A phenylalanine near the end of the target chain stands out in this site, which is made mostly of loops and mixes aromatic and acidic side chains. The target is a DUF3828 domain-containing protein from Arenimonas, and the binder is an 84-residue minibinder.

Target sequence: MLLATALLAAALPAMADNAILRLRQFLDAHGRQDGLPKGAEAVAIAPHLSAALNAAIESARAEQAAFVRDNPGEKPPYIEGKLFTSVLFEPFTAYAPVMPAGGCPAPRCVIRVDFVDAASSPDVAWHDEYVLVLEDDRWRIDDVHFRGGFDFGNHGSLRASLPAPVAR

Starting binder sequence: MKRREEAKERALGFYKKDDKEKKKEVIEKAKEKAIRKAKEKGGEDIEIEKIEFSEWKNVDDEEMVSVLVTAKYYRWVDEDEEEQ

The predicted pose of the binder on its target:
């Protein structure tokens, strides 16, 4: 009598998207973005963002364009400073995402990212929280909650600092 | 057509509240950073417009000061072309 040894083959889902990996790809390439993205920057950044966040950025660009048209010679809104993190005028030199204790269940995940500016003495450290949403089977950034608390920094959230989407 | 527009560039520095020697060094480095950023953007007639300070505590609970330096400068821009 032969005992059949059954091999349990775990069939892994082939196409599950990785929220931490998407966030790292975004921060490496675009985390230091100054101001509203334009031209080639906007094209490169857009796939990383949710439809709602892209629409808010488009509304901000439209507002900026209208301001420049209506107020020549005045400083337009949204022109300077880091768009995606608390510290406005200096780039972070390193970052580390913190895996949420429960993982990243679809359709929404909030990921803490610890940042360092090691160009300062001592090092300056802060964190922000990145809200990711699953759209079209890809994790995309929907908002950034700014947690640095600096007077000379971004406050609240990225979505709250941008205008609501306007005319289509 | 070209026109001359006023612009601003900003830089931050950080130092421990109790370190008076570091304070002077950090402020001067922040000024140099703001000026360098303005030059990199083609700025002319660069001047330090203001210096602002804010207190905070770092992750080690140490009293820190942030210094924000604003440099004012002028650059030539084409009306329909961004940044040149």
């Amino acid at each position: 009598m032969l005992l059949a040894t059954a091999l349990l083959a775990a069939a892994l889902p082939a196409m599950a998207d990785n929220a931490i990996l998407r966030l790292r790809q975004f921060l490496d390439a675009h985390g230091r973005q100054d101001g509203l993205p334009k031209g080639a920057e906007a094209v490169a950044i857009a796939p990383h963002l949710s439809a709602a966040l892209n629409a808010a950025i488009e509304s901000a660009r439209a507002e900026q364009a209208a301001f420049v048209r209506d107020n020549p010679g005045e400083k337009p809104p949204y022109i300077e400073g880091k768009l995606f993190t608390s510290v406005l005028f200096e780039p972070f030199t390193a970052y580390a995402p913190v895996m949420p204790a429960g993982g990243c269940p679809a359709p929404r995940c909030v990921i803490r990212v610890d940042f360092v500016d090691a160009a300062s003495s001592p090092d300056v450290a802060w964190h922000d929280e990145y809200v990711l949403v699953l759209e079209d089977d890809r994790w995309r950034i929907d908002d950034v909650h700014f947690r640095g608390g600096f007077d000379f920094g971004n406050h609240g959230s990225l979505r709250a600092s941008l205008p609501a989407p306007v005319a289509r | 057509m070209k026109r001359r527009e006023e612009a601003k560039e900003r830089a931050l520095g950080f130092y421990k509240k109790d370190d008076k020697e570091k304070k002077k060094e950090v402020i001067e480095k922040a000024k140099e950073k703001a000026i360098r950023k303005a030059k990199e953007k083609g700025g002319e007639d660069i001047e330090i417009e203001k210096i602002e300070f804010s207190e905070w505590k770092n992750v080690d609970d140490e009293e820190m000061v942030s210094v924000l330096v604003t440099a004012k400068y002028y650059r030539w821009v084409d009306e329909d072309e961004e940044e040149q």

Every structure and every effect on binding here is computed, not measured. Each design mutates the best binder so far, called the template, and is compared with it.

## Design 1

Is Lys16 to Pro predicted to improve on the template?

Prediction: No, they are roughly equal. Lys16, in the binder's first strand, rests against target Pro122. Proline gives up that contact at no apparent cost, and the template stays.

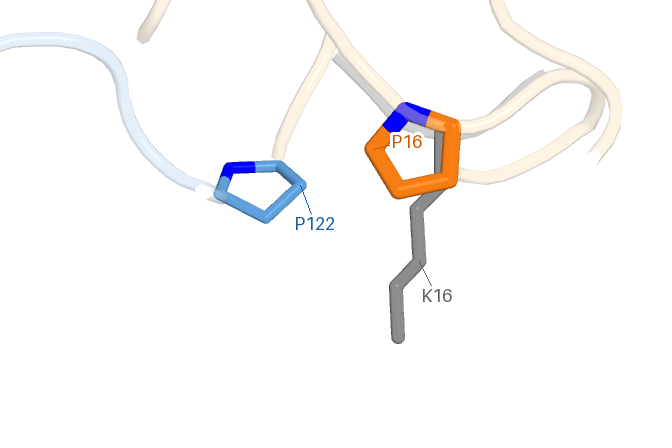
Lys16 to Pro beside target Pro122, with the old side chain gray, the new one orange and the target's residues blue. Dashes in these pictures mark polar contacts in a single prediction; only those that persist from model to model count as bonds in the text.

## Design 2

Is Lys22 to Gly favourable or unfavourable for binding?

Prediction: Neither; it looks neutral. This helix lysine only grazes target Ser121, so glycine has little to lose. The template is unchanged.

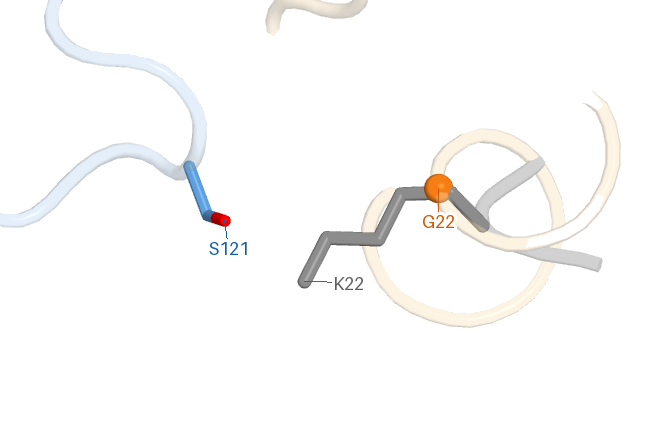
Lys22 to Gly near target Ser121.

## Design 3

What is the expected effect of Lys8 to Arg with Leu12 to Trp?

Prediction: Weaker binding, so both are dropped. Both sit in the first strand. Lys8 has no lasting contact, whereas Leu12 nestles among target Phe89, Glu90 and Phe152, its backbone hydrogen-bonded to Glu90. The mutant cannot be placed reliably. Tryptophan may be too bulky here, though its effect is not isolated.

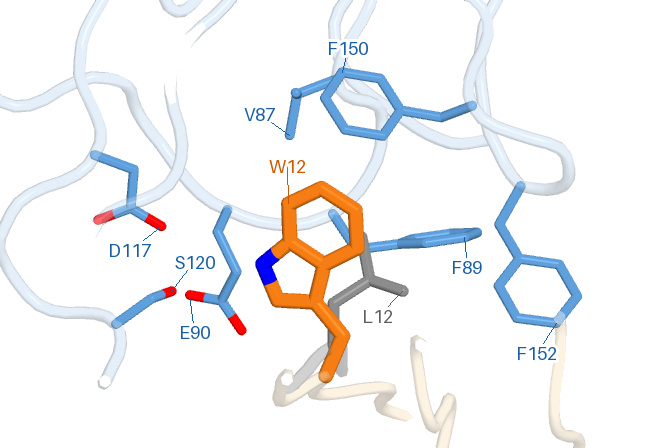
Leu12 to Trp among target residues including Phe89, Glu90 and Phe152.

## Design 4

Does the binder hold the target better with Leu68 to Phe?

Prediction: No, far worse. Leu68, in the third strand, lies against target Phe89 and Phe152. With phenylalanine, no dependable binding arrangement emerges, perhaps because a rigid ring crowds those two. Leucine stays.

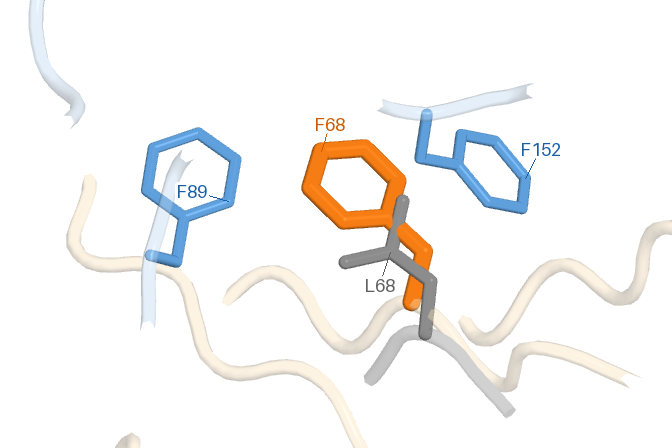
Leu68 to Phe beside target Phe89 and Phe152.

## Design 5

Is Asn58 to Asp with Leu68 to Ser expected to increase affinity?

Prediction: No; a large decrease is expected, and neither is kept. Asn58, in the second strand, has no regular target partner, and the mutant's placement is uncertain. The likelier cause is small, polar serine, which cannot cover the target's two phenylalanines as leucine does.

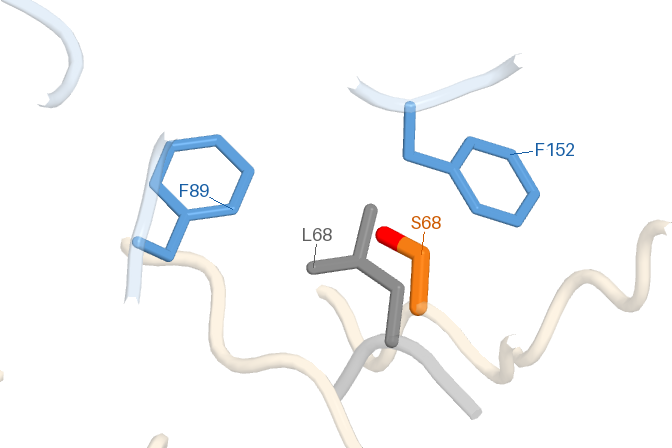
Leu68 to Ser beside target Phe89 and Phe152.

## Design 6

After Leu12 to Gln, does the binder attach better?

Prediction: Yes, and this becomes the template. Glutamine keeps the contact with target Phe89 and the backbone bond to Glu90, while its amide adds hydrogen bonds to the backbones of target Phe89 and Phe152. A spot that looks hydrophobic apparently offers polar groups that leucine cannot satisfy.

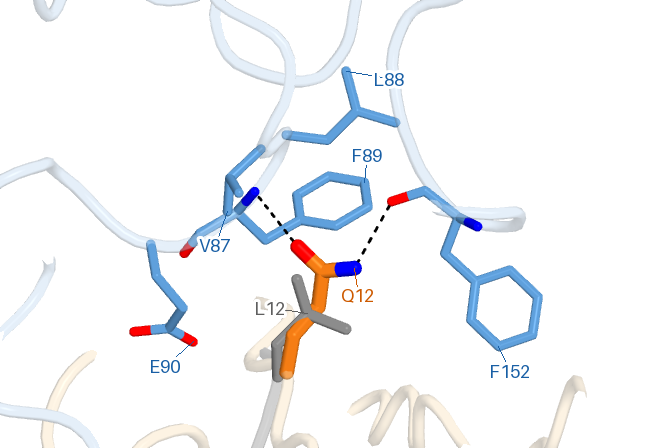
Leu12 to Gln with target Phe89, Glu90 and Phe152.

## Design 7

Is Arg10 to Asn with Leu68 to Ile predicted to be an improvement?

Prediction: No, roughly equal, so the template stands. Arg10, in the first strand, forms a salt bridge with target Glu80 but sits near the like-charged target Lys75. Asparagine loses both, which may cancel out, and still touches target Phe89. Isoleucine, leucine's equal in size, keeps both phenylalanine contacts, although binder Ser54 loses touch with target Phe152.

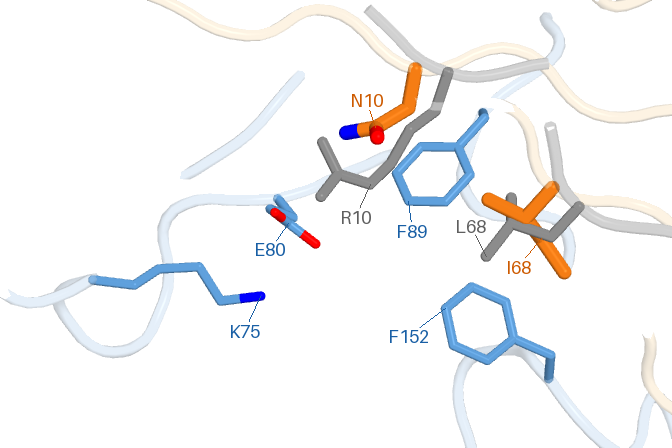
Arg10 to Asn and Leu68 to Ile with target Lys75, Glu80, Phe89 and Phe152.

## Design 8

Is Arg10 to Phe favourable or unfavourable?

Prediction: Neither. The ring lies against target Glu80 and Phe89, as arginine does, but without the salt bridge or the repulsion from Lys75. Charge seems optional here, and Arg10 remains.

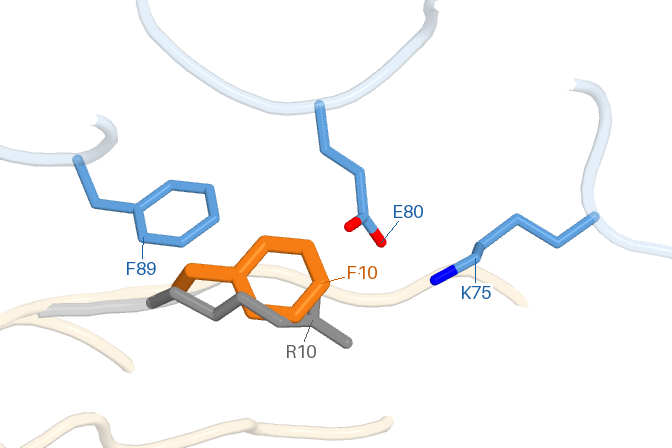
Arg10 to Phe near target Lys75, Glu80 and Phe89.

## Design 9

What should Lys37 to Arg with Val59 to Pro do to binding?

Prediction: Enhance it, and both enter the template. From the helix, Arg37 repeats lysine's salt bridge with target Glu90 and hydrogen bond to the Phe89 backbone. Loop residue Val59 brushes target Arg147, while proline has no persistent contact, and binder Arg10 no longer leans on target Glu80. These contacts do not explain the gain; better hydrogen-bond geometry or a stiffer loop might.

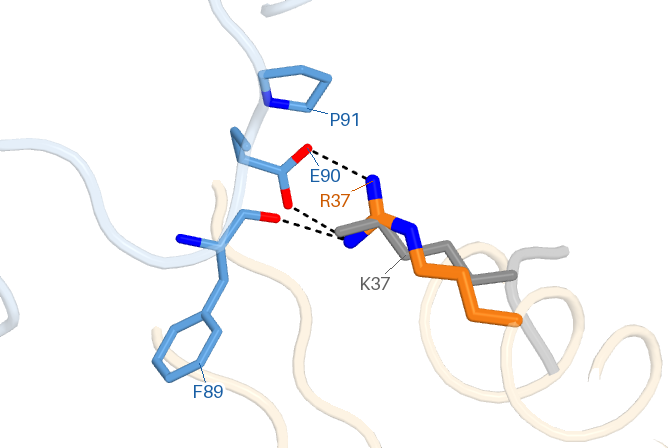
Lys37 to Arg with target Phe89, Glu90 and Pro91.

## Design 10

Does the binder bind better with Glu9 to Arg and Ser54 to Gly?

Prediction: Yes, and both are carried forward. Position 9, in the first strand, has no stable contact either way. Ser54, in the second, touches target Asp151 and Phe152 and hydrogen-bonds to Asp151. Glycine hardly reaches them, but the backbone of binder Glu55 now bonds to Asp151. Removing the side chain may let the strand settle closer, though Arg9 could also contribute.

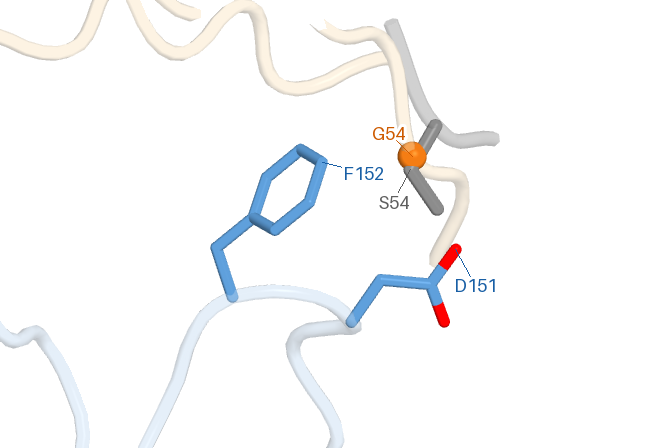
Ser54 to Gly beside target Asp151 and Phe152.

## Design 11

Is Phe14 to Ser with Glu52 to Met expected to raise affinity?

Prediction: No; a decrease is expected, and the template stays. Phe14, in the first strand, covers target Val124 and Phe150, whereas serine only skims Ser121, Pro122 and Val124. Glu52, in the second strand, rests on target Phe152, which methionine scarcely meets. Either loss of packing could matter.

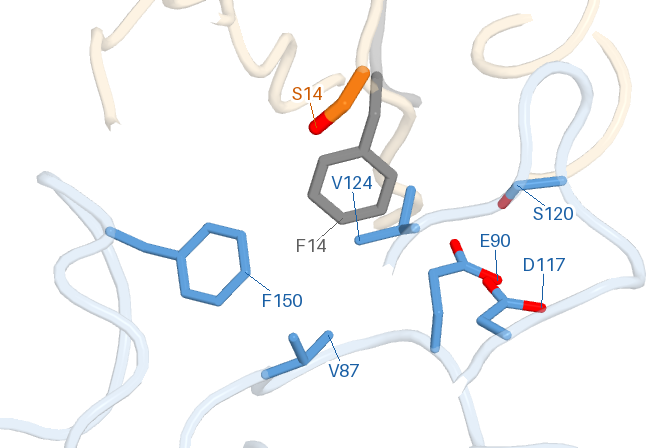
Phe14 to Ser among target residues including Val124 and Phe150.

## Design 12

After Arg4 to Leu and Gly54 to Arg, does the binder attach better?

Prediction: No, far less well; both are discarded. Position 4, in the first strand, stays clear of the target. Arg54 presses against target Asp151 and Phe152, and binder Arg9 gains a salt bridge with target Glu80, but the Glu55 backbone bond to Asp151 disappears. The long side chain plausibly props the strand away.

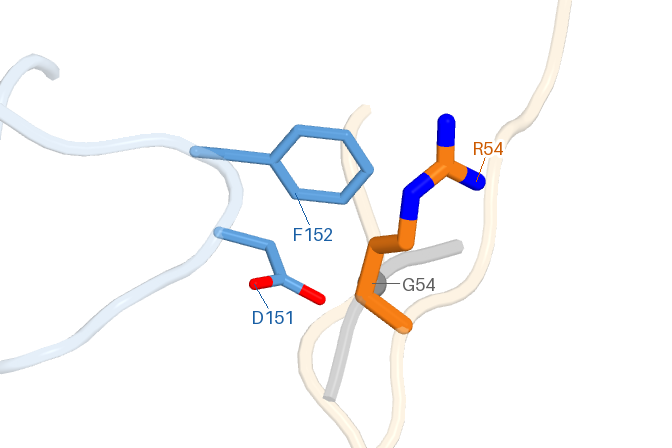
Gly54 to Arg beside target Asp151 and Phe152.

## Design 13

Is Lys33 to Glu with Glu55 to Ile predicted to improve on the template?

Prediction: No, a large step backward, so neither is kept. Helix residue Lys33 loses its salt bridge with target Glu90, while Ile55 preserves the backbone bond to target Asp151. Charge reversal near Glu90 is the likely culprit. New contacts from binder Lys22 to target Ser121 and binder Lys29 to the target Ala119 backbone do not compensate.

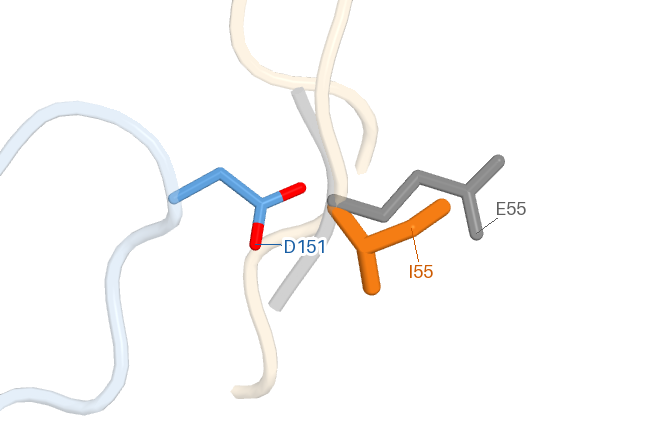
Glu55 to Ile beside target Asp151.

## Design 14

On the current template, is Arg10 to Phe favourable or unfavourable?

Prediction: It looks neutral. Phenylalanine again keeps contact with target Glu80 and Phe89 while shedding both an attraction and a repulsion. Arg10 stays.

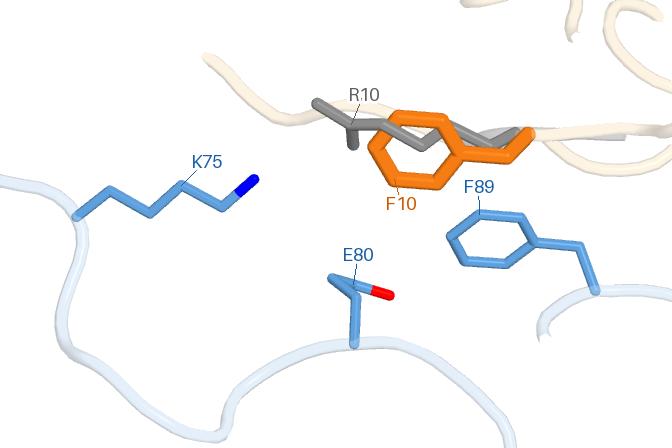
Arg10 to Phe with target Lys75, Glu80 and Phe89.

## Design 15

What is the expected effect of Lys16 to Tyr?

Prediction: Stronger binding, making this the template. By now Lys16 has no consistent contact, whereas tyrosine settles on target Pro122; aromatic rings often stack well on proline. Binder Lys22 also meets target Ser121, and binder Trp56 gains contact with target Ala125 and a hydrogen bond to the Gly148 backbone, suggesting a snugger fit nearby.

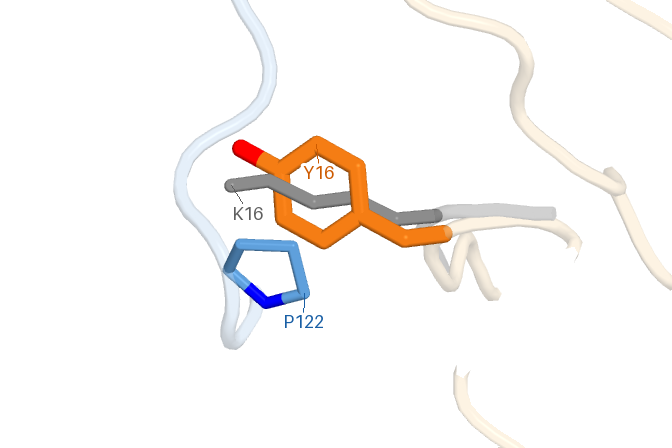
Lys16 to Tyr beside target Pro122.

## Design 16

Does the binder bind better with Glu52 to Met and Glu55 to Trp?

Prediction: No, about the same, so the template holds. Met52 keeps the contact with target Phe152, and Trp55 still bonds through its backbone to target Asp151, though binder Trp56 loses touch with target Gly149. Methionine's tolerance here points to Ser14 as the likelier problem in design 11.

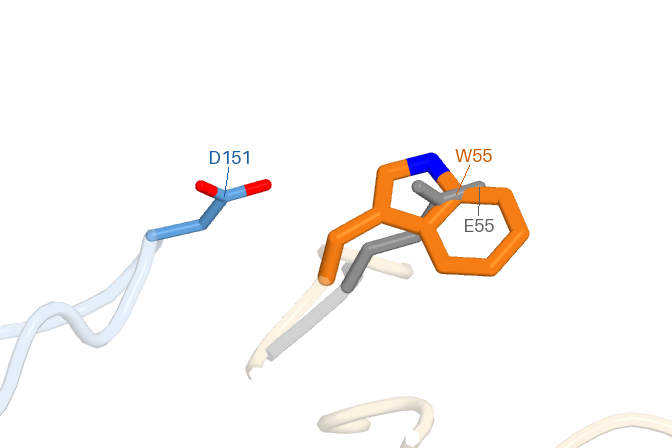
Glu55 to Trp beside target Asp151.

## Design 17

Is Asp60 to Glu expected to increase affinity?

Prediction: No change is expected. This loop position keeps its charge and engages the target with neither side chain. Asp60 is retained.

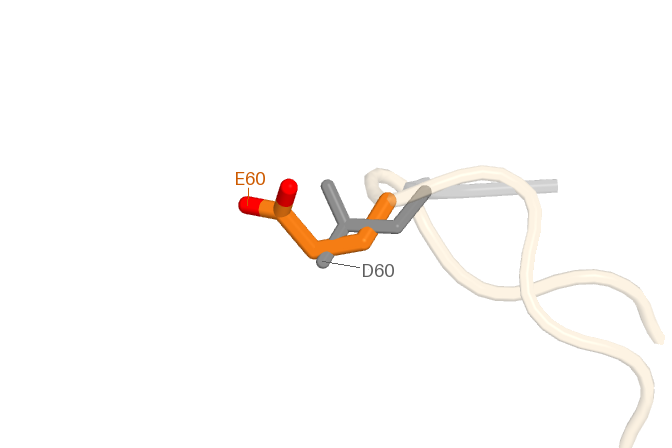
Asp60 to Glu, with no target residue close enough to draw.

## Design 18

After Arg37 to Leu, does the binder attach better?

Prediction: No, less well, so arginine stays. Leucine can form neither the salt bridge with target Glu90 nor the hydrogen bond to the Phe89 backbone, which probably explains the decline.

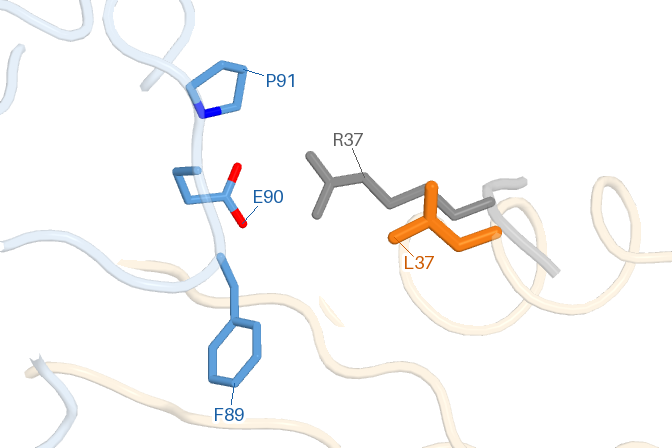
Arg37 to Leu with target Phe89, Glu90 and Pro91.

## The resulting binder

Design 15 is the best overall, predicted to bind far better than the start, with a confidently modelled interface. It carries Glu9 to Arg, Leu12 to Gln, Lys16 to Tyr, Lys37 to Arg, Ser54 to Gly and Val59 to Pro.

Final binder sequence: MKRREEAKRRAQGFYYKDDKEKKKEVIEKAKEKAIRRAKEKGGEDIEIEKIEFGEWKNPDDEEMVSVLVTAKYYRWVDEDEEEQ

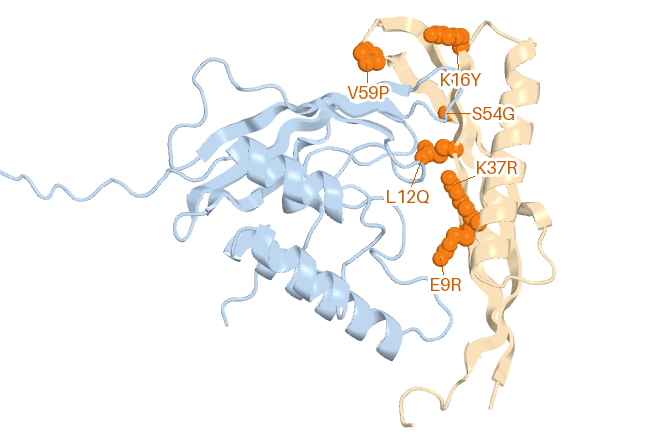
The final complex, with the target pale blue, the binder pale orange and the side chains that differ from the start as orange spheres.

## What this target wants

Around target Phe89 and Phe152, the predictions favor a medium aliphatic side chain, leucine or isoleucine, at binder position 68, and glutamine at 12 to reach the target's backbone. They favor positive residues at binder positions 33 and 37, facing target Glu90. Aromatics suit the rest of the binder's face: Phe14 and Trp56 against target Val124 and Phe150, and Tyr16 against target Pro122. Glycine at 54 appears to leave room for the backbone of 55 to bond with target Asp151. Binder positions 10, 52, 55 and 60 seem more forgiving.

The predictions argue against phenylalanine at 68 and leucine at 37. From paired mutations, and so less certainly, they also discourage serine at 14 or 68, tryptophan at 12, arginine at 54 and a negative charge at 33.